Mutations in an antibody Fv directed at a Rhodobacterales LacI-family regulatory protein

The target is a LacI-family regulatory protein from Rhodobacterales, possibly a single domain of it.

Target sequence: MDEQRTDAETLKYQLKMAGFALSDVAESVGVSRSLVSKVIHRSRSSEPVQEFIAKQIGKSVGELFGTDKPKKENPDE

Starting Fv, with heavy (HC) and light (LC) chains each numbered sequentially: VH: QVQLQQSGAELVRPGTSVKVSCKASGYTFTEYAMEWIKQRPGQGLEWIGVIDPAEGLANYNEKFRVKATLTADKSSSTAYMQLSSLTSDDSAVYFCARQNRFYWGQGTLVTVSA VL: DIVMTQAAPSVPVTPGESVSISCRSSKSLLLSGGINLLFWFLQRPGQSPQVLIYRATNRKSGVPDRFSGSGSGTAFTLRISRVEAEDVGVYYCMQFYERPPTFGSGTRLEIK

The predicted pose of the binder on its target:
Amino acid sequence: MDEQRTDAETLKYQLKMAGFALSDVAESVGVSRSLVSKVIHRSRSSEPVQEFIAKQIGKSVGELFGTDKPKKENPDE
Amino acid sequence: QVQLQQSGAELVRPGTSVKVSCKASGYTFTEYAMEWIKQRPGQGLEWIGVIDPAEGLANYNEKFRVKATLTADKSSSTAYMQLSSLTSDDSAVYFCARQNRFYWGQGTLVTVSA
Amino acid sequence: DIVMTQAAPSVPVTPGESVSISCRSSKSLLLSGGINLLFWFLQRPGQSPQVLIYRATNRKSGVPDRFSGSGSGTAFTLRISRVEAEDVGVYYCMQFYERPPTFGSGTRLEIK
């Protein structure tokens, strides 16, 4: 359901309120800034990025990213 | 290059308030959050909270939610922390730090003395 | 809150020797993908804390390779090989796994 997801702009705002630019998330988790952006915009999935963001905001992964996987099934290919 | 310059030491009386400043340079102030950390002798480090300087929105450690107020002035690239209703437990060095704690201010000693 | 425990308040060391500093957390700091959200800081006398190690094992740029971090989950170690006089100070671990971030009580490295 679209209501189960936080849209990308709201999510970026909540991250900013928690004190994180996208580059700060990338450095904290050890991934590229591009991957963080893609996770936020729902074009890629990354459990550690989603988990980190959720914990810093104080919400569940489900509240922020929904329970469904991104439309692309094999992002590493 | 990135610098966080804090205001000088404060000697204050119990029951009053104090405002510590942290002036940022060498980067775009509104792009990064500013954190505040308390250090008491022998008691280690405690995270107070964080402010987004673009929107002026803050999040706090529950222990400090009533004690501390975080603000920011975009025009001067300066973050502020106000501590209210001071007691001797508030005597400490207070640091500002840019997000991920890679850049720290030099610390501001606050001494609360009757 | 996650409690961070550094059992040793101080560790004496002879210059040139190696030392290890331990840190334990009350909850696992491990994210999916093997990522531990633990920092090591050094605070030299009269200075602000500085990051040495992030994500448990990654040295910050400019930190000598004689500093190394290891461990996972709830138990972590900072190792300092060939200790030098400039390494004197207090070493803190810190978790950034969940809010509020919390610090260990610190371990003072002393030259004997």

All structures and effects on binding are computational predictions, not measurements.

(1) The starting binder is changed by HC D52W, E55D and F102R. A large enhancement of binding is predicted. Where HC D52 only rests against target K16, the tryptophan hydrogen-bonds to that residue's backbone and also covers target G19, F20 and A21. Previously without steady contacts, HC positions 55 and 102 now form salt bridges, D55 with target K16 and R102 with target E27. Wider coverage and charge pairing may both contribute. All three mutations are carried forward as the current lead.

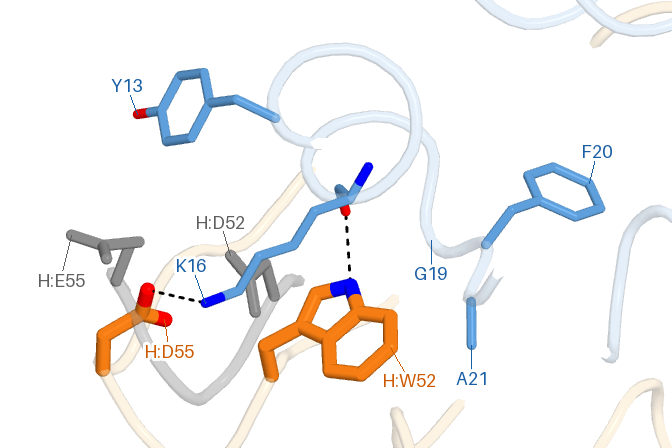
HC D52W and E55D near target Y13, K16, G19, F20 and A21, with old side chains gray, new ones orange and target residues blue. Dashes in these pictures mark polar contacts in a single prediction; the discussion ignores those that don't recur across predictions.

(2) Calculations indicate that HC L57W with LC R55G and E98N strongly disfavors complex formation relative to the current lead, which is kept. In the lead, HC L57 lies against target Y13, K16 and M17, while LC R55 hydrogen-bonds to the target E27 backbone and contacts S28, V29 and G30. LC E98 only grazes target Q56. The candidate cannot be placed reliably, so crowding by tryptophan and loss of the arginine remain conjectures.

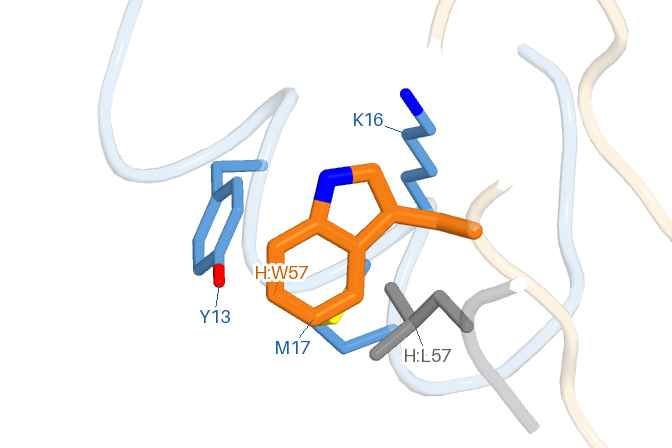
HC L57W near target Y13, K16 and M17.

(3) In this binder, LC L31H with L37N is predicted to reduce binding sharply, and both are discarded. The leucines originally meet target F52, with LC L31 also touching target P48. No dependable binding geometry emerges for the candidate, but more polar side chains plausibly suit this hydrophobic helical patch poorly.

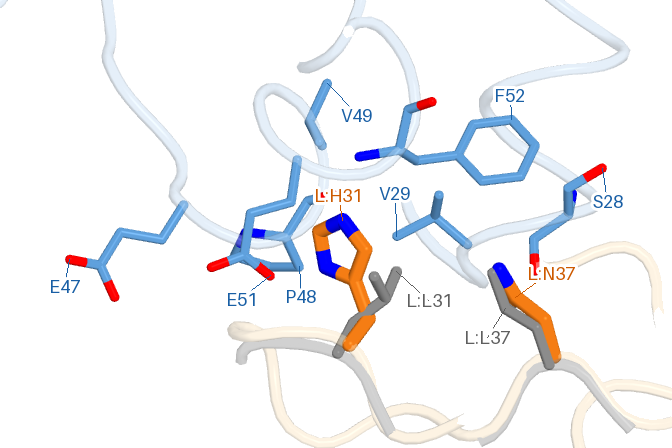
LC L31H and L37N, overlaid on the earlier design's pose, with target S28, V29, E47, P48, V49, E51 and F52.

(4) The binder is changed by LC R55F and Y97F. The expected result is severe impairment, and the current lead stands. Phenylalanine can reproduce neither the hydrogen bond from LC R55 to the target E27 backbone nor that from the LC Y97 side chain to target K55. Either loss could matter, although the candidate's position on the target is too uncertain to tell.

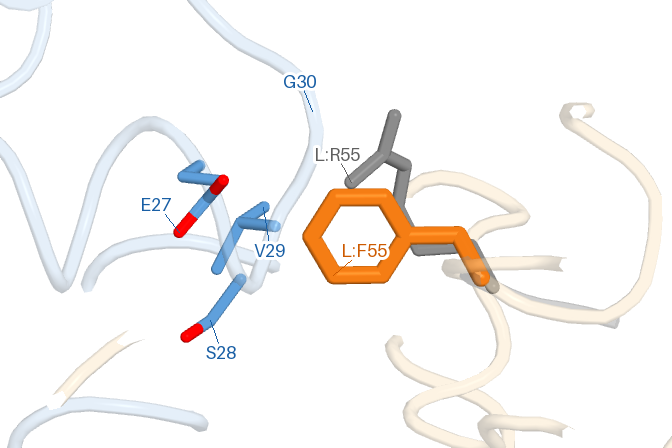
LC R55F, overlaid on the earlier design's pose, with target E27, S28, V29 and G30.

(5) Calculations indicate that HC W52V favors complex formation, and it enters the current lead. Valine keeps contact with target K16, G19 and F20 but gives up A21 and the hydrogen bond to the K16 backbone. Elsewhere, HC Y32 reaches target S23 and the HC A33 backbone bonds to target D24, while the HC R102 salt bridge and LC Y54 contacts with target E27 lapse. A compact hydrophobic residue may let the neighboring loop settle closer.

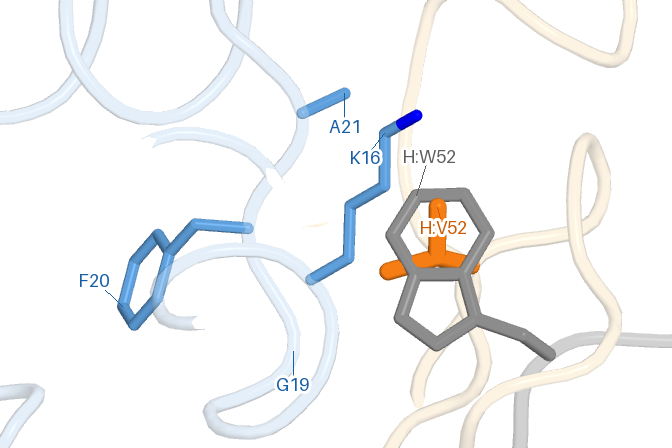
HC W52V near target K16, G19, F20 and A21.

(6) In this binder, LC F96Y with R99K reduces predicted binding, and neither is retained. LC F96 contacts target F20, S28 and F52, whereas tyrosine keeps only S28, hydrogen-bonding to its backbone. Lysine at LC 99 preserves the bond to the target A18 backbone and adds one to Q56, but also leaves F20. HC Q99 loses its bond to target D24. The new polar contacts apparently fail to offset these losses.

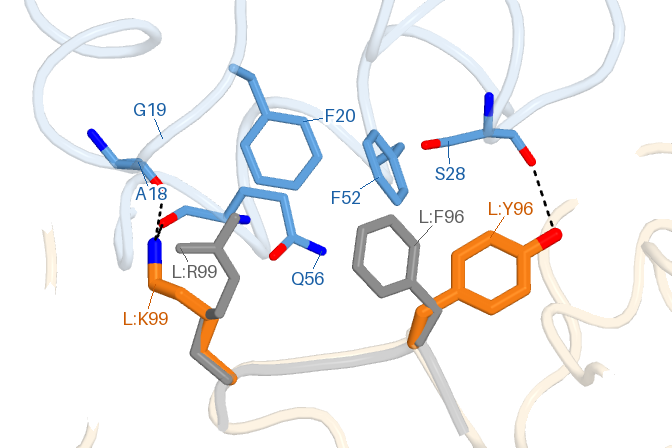
LC F96Y and R99K near target A18, G19, F20, S28, F52 and Q56.

(7) The binder is changed by HC A33Q and R98Y. Impairment is predicted, leaving the current lead in place. Glutamine keeps the backbone bond to target D24 and adds packing there, but tyrosine has no steady contact to replace the salt bridge between HC R98 and target E27. The HC D55 salt bridge to target K16 also disappears. Weaker charge pairing is a likely cause, though neither mutation is tested alone.

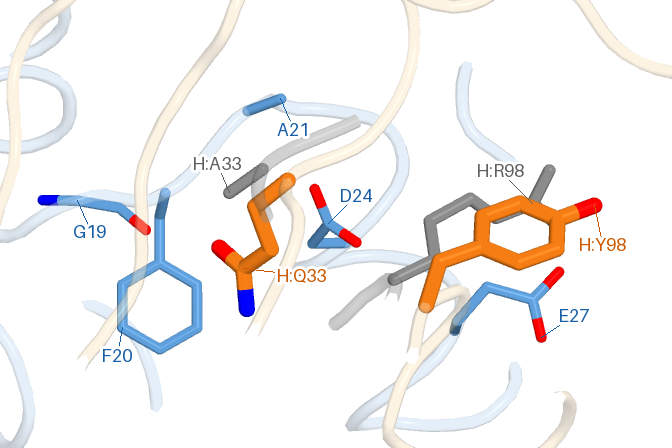
HC A33Q and R98Y near target G19, F20, A21, D24 and E27.

(8) Calculations indicate that HC A58T, Q99S and N100P together are roughly neutral toward complex formation, and they are not adopted. HC position 58 only brushes target M17 with either residue. HC Q99 hydrogen-bonds to target D24 and the G19 backbone and rests on F20, whereas serine scarcely reaches D24 and E27. Proline still lies against target E27 but lacks the asparagine's hydrogen bond. The contacts do not explain why these losses are tolerated.

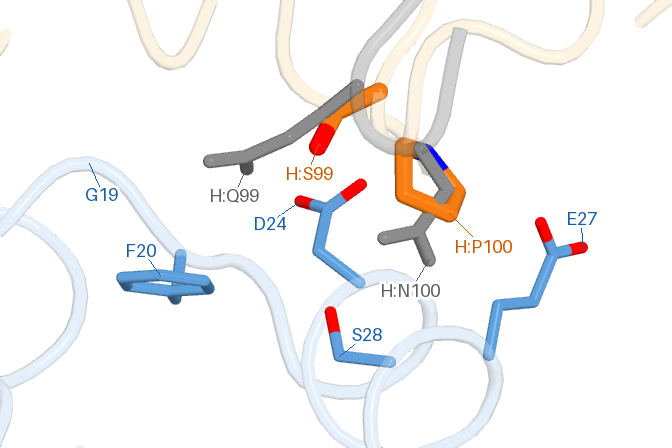
HC Q99S and N100P near target G19, F20, D24, E27 and S28.

(9) In this binder, LC S32A with L37F is expected to reduce binding, so the current lead is kept. LC S32 touches target E47 and hydrogen-bonds to E51 through both backbone and side chain, while alanine merely rests against E51. Phenylalanine at LC 37 contacts target F52, as leucine does. Losing the hydroxyl beside acidic residues may be the cost, but the added bulk cannot be excluded.

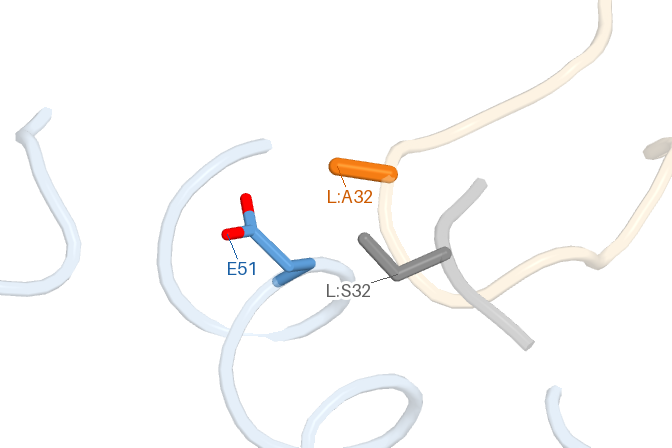
LC S32A near target E51, with the old binder overlaid on the new pose.

(10) The binder is changed by HC Q99S alone. The computed effect is impairment, and the candidate is set aside. Serine hydrogen-bonds to target E27 but loses the glutamine's contacts with target G19, F20 and D24. That exchange appears unfavorable here, although candidate 8 suggests that accompanying mutations can compensate.

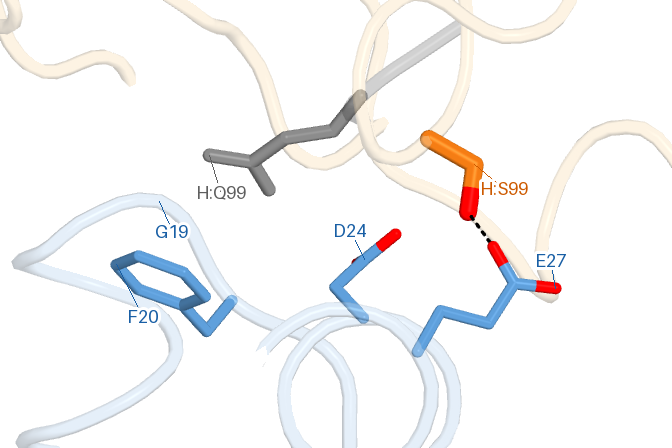
HC Q99S near target G19, F20, D24 and E27.

(11) Calculations indicate that HC Q99S with R101M favors complex formation, and both enter the current lead. Serine makes the same exchange as in candidate 10, and LC F96 loses contact with target S28 and F52. Comparison with candidate 10 credits R101M, at least alongside HC S99. Neither arginine nor methionine steadily touches the target, so the benefit is presumably indirect, perhaps through loop shape or charge.

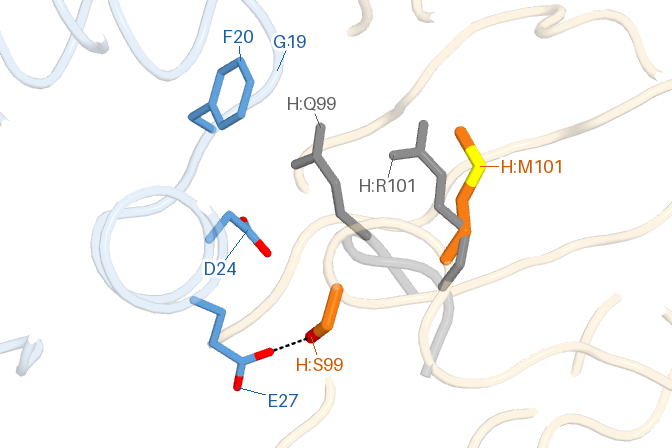
HC Q99S and R101M with target G19, F20, D24 and E27.

(12) In this binder, HC N59Y does not appreciably alter predicted binding and is not retained. Tyrosine keeps the contact with target A18 but loses the asparagine's hydrogen bond to the target M17 backbone. A new bond from LC R99 to the target G19 backbone may compensate.

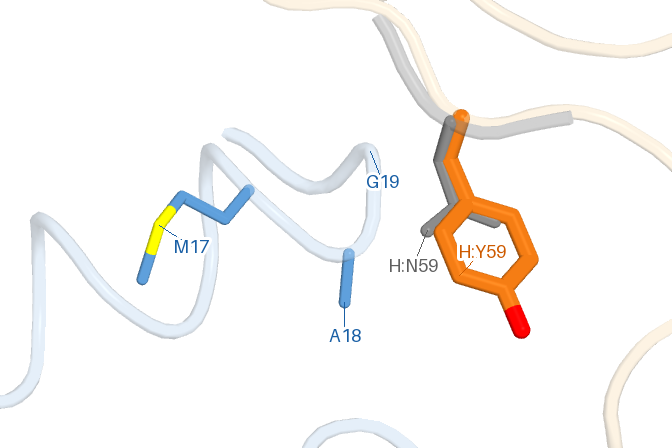
HC N59Y near target M17, A18 and G19.

(13) The binder is changed by HC L57K and R102W. A large impairment is predicted, and the current lead stands. Lysine keeps the leucine's contacts with target K16 and M17 but loses Y13 and brings a positive charge near K16. In this lead, HC R102 again forms a salt bridge with target E27 and also bonds to its backbone, whereas tryptophan makes no steady contact. Both mutations plausibly worsen the charge match.

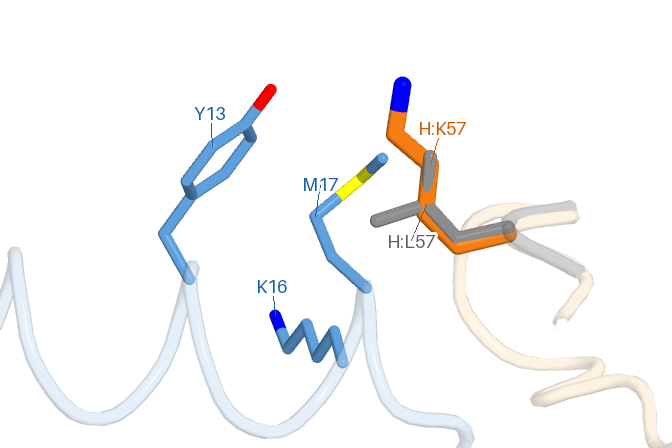
HC L57K near target Y13, K16 and M17.

(14) Calculations indicate that LC R55L with Y97N strongly disfavors complex formation, and both are discarded. Leucine retains target V29 but loses G30 and the arginine's bond to the E27 backbone. Asparagine preserves the tyrosine's contacts with target K55 and Q56 and adds a hydrogen bond to K55. Together with candidates 2 and 4, this suggests that LC R55 matters, although it is never mutated alone.

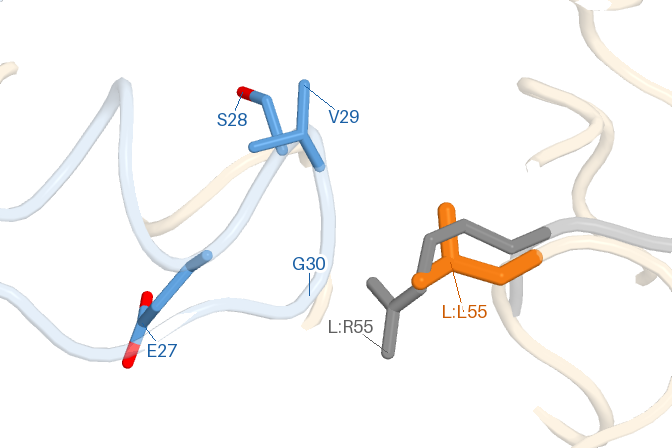
LC R55L near target E27, S28, V29 and G30.

(15) In this binder, HC Y32F leaves predicted binding essentially unchanged and is not adopted. Both rings lie against target S23 and E27, and HC E31 gains a hydrogen bond to S23. The tyrosine hydroxyl appears dispensable.

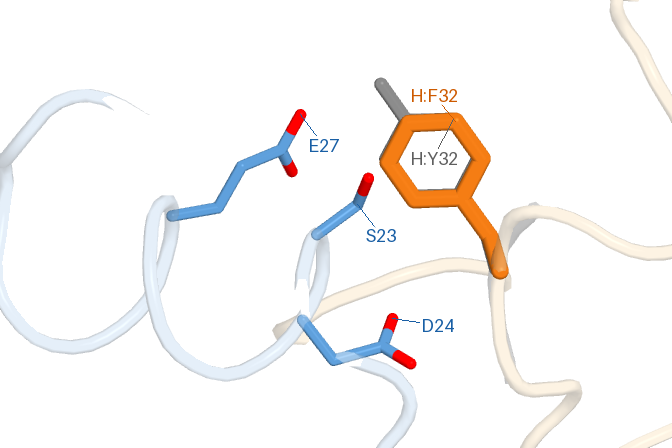
HC Y32F near target S23, D24 and E27.

(16) The binder is changed by HC N100P and M101T with LC T57S. No net effect is predicted, and the current lead is kept. Proline trades the asparagine's hydrogen bond to target S28 for packing on E27, while HC S99 exchanges its bond to target E27 for contact with D24. These shifts may balance. The other mutated positions have no steady target contact before or after.

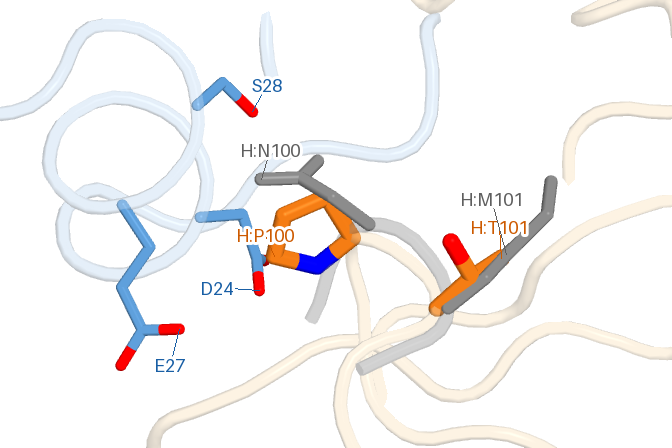
HC N100P and M101T with target D24, E27 and S28.

(17) Calculations indicate that LC K27Y with F96M is about neutral toward complex formation, and neither is carried forward. Tyrosine removes a positive charge near target K55 without forming a steady contact. Methionine leaves target F20 and only skims F52 and Q56. Relief of repulsion might offset the lost packing, or both effects may be small.

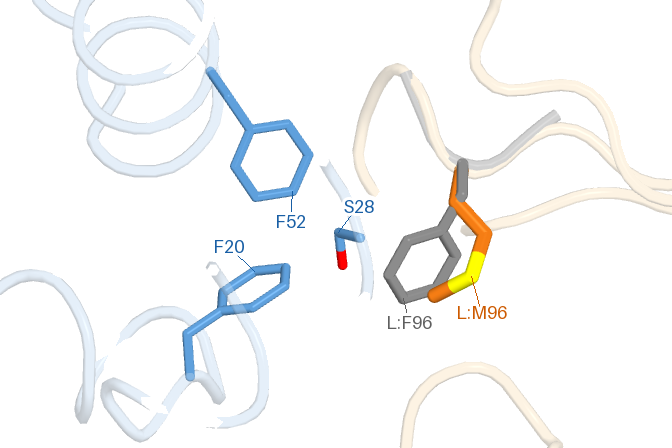
LC F96M near target F20, S28 and F52.

(18) In this binder, HC N100P with LC P101V does not noticeably alter computed binding, so the current lead stands. As in candidate 16, HC position 100 shifts from target S28 to E27, and HC S99 from target E27 to D24. LC position 101 makes no steady contact with either residue. The asparagine's hydrogen bond again seems replaceable.

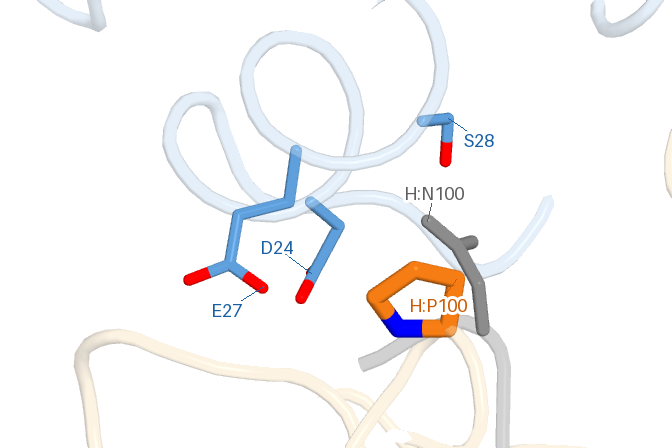
HC N100P near target D24, E27 and S28.

Candidate 11 is the best design overall, with far better predicted binding than the start and a confidently modelled interface. It carries HC D52V, E55D, Q99S, R101M and F102R, with the LC unchanged.

Final Fv: VH: QVQLQQSGAELVRPGTSVKVSCKASGYTFTEYAMEWIKQRPGQGLEWIGVIVPADGLANYNEKFRVKATLTADKSSSTAYMQLSSLTSDDSAVYFCARSNMRYWGQGTLVTVSA VL: DIVMTQAAPSVPVTPGESVSISCRSSKSLLLSGGINLLFWFLQRPGQSPQVLIYRATNRKSGVPDRFSGSGSGTAFTLRISRVEAEDVGVYYCMQFYERPPTFGSGTRLEIK

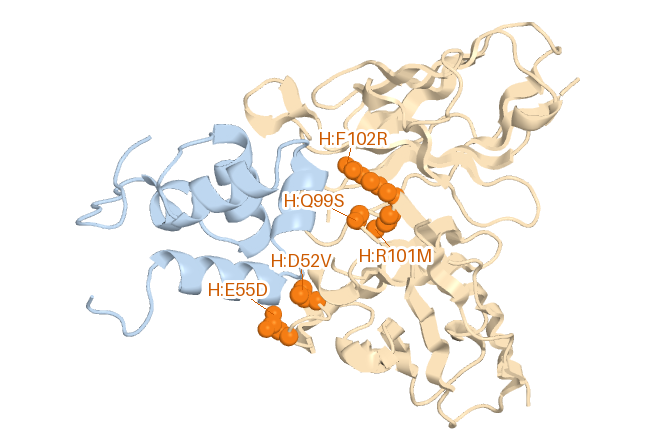
The final complex, with the target pale blue, the binder pale orange and side chains that differ from the start as orange spheres.

The predictions favor complementary charges at two target residues: an acidic HC D55 for K16, and arginines at HC 98 and 102 for E27, with LC R55 bonding to the E27 backbone. They favor compact hydrophobic side chains at HC 52, over target K16, G19 and F20, and at HC 57, over target Y13 and M17. Leucines at LC 31 and 37 suit the target P48 and F52 patch, and the LC S32 hydroxyl suits target E47 and E51. Serine at HC 99 is favored only in combination with R101M, while HC 32, 59 and 100 tolerate the replacements tried.

Although the evidence comes from combined mutations, the predictions argue against removing the arginines around target E27, placing polar residues at LC 31 and 37, putting a positive charge beside target K16, or trading packing on target F20 for extra hydrogen bonds through LC 96 and 99.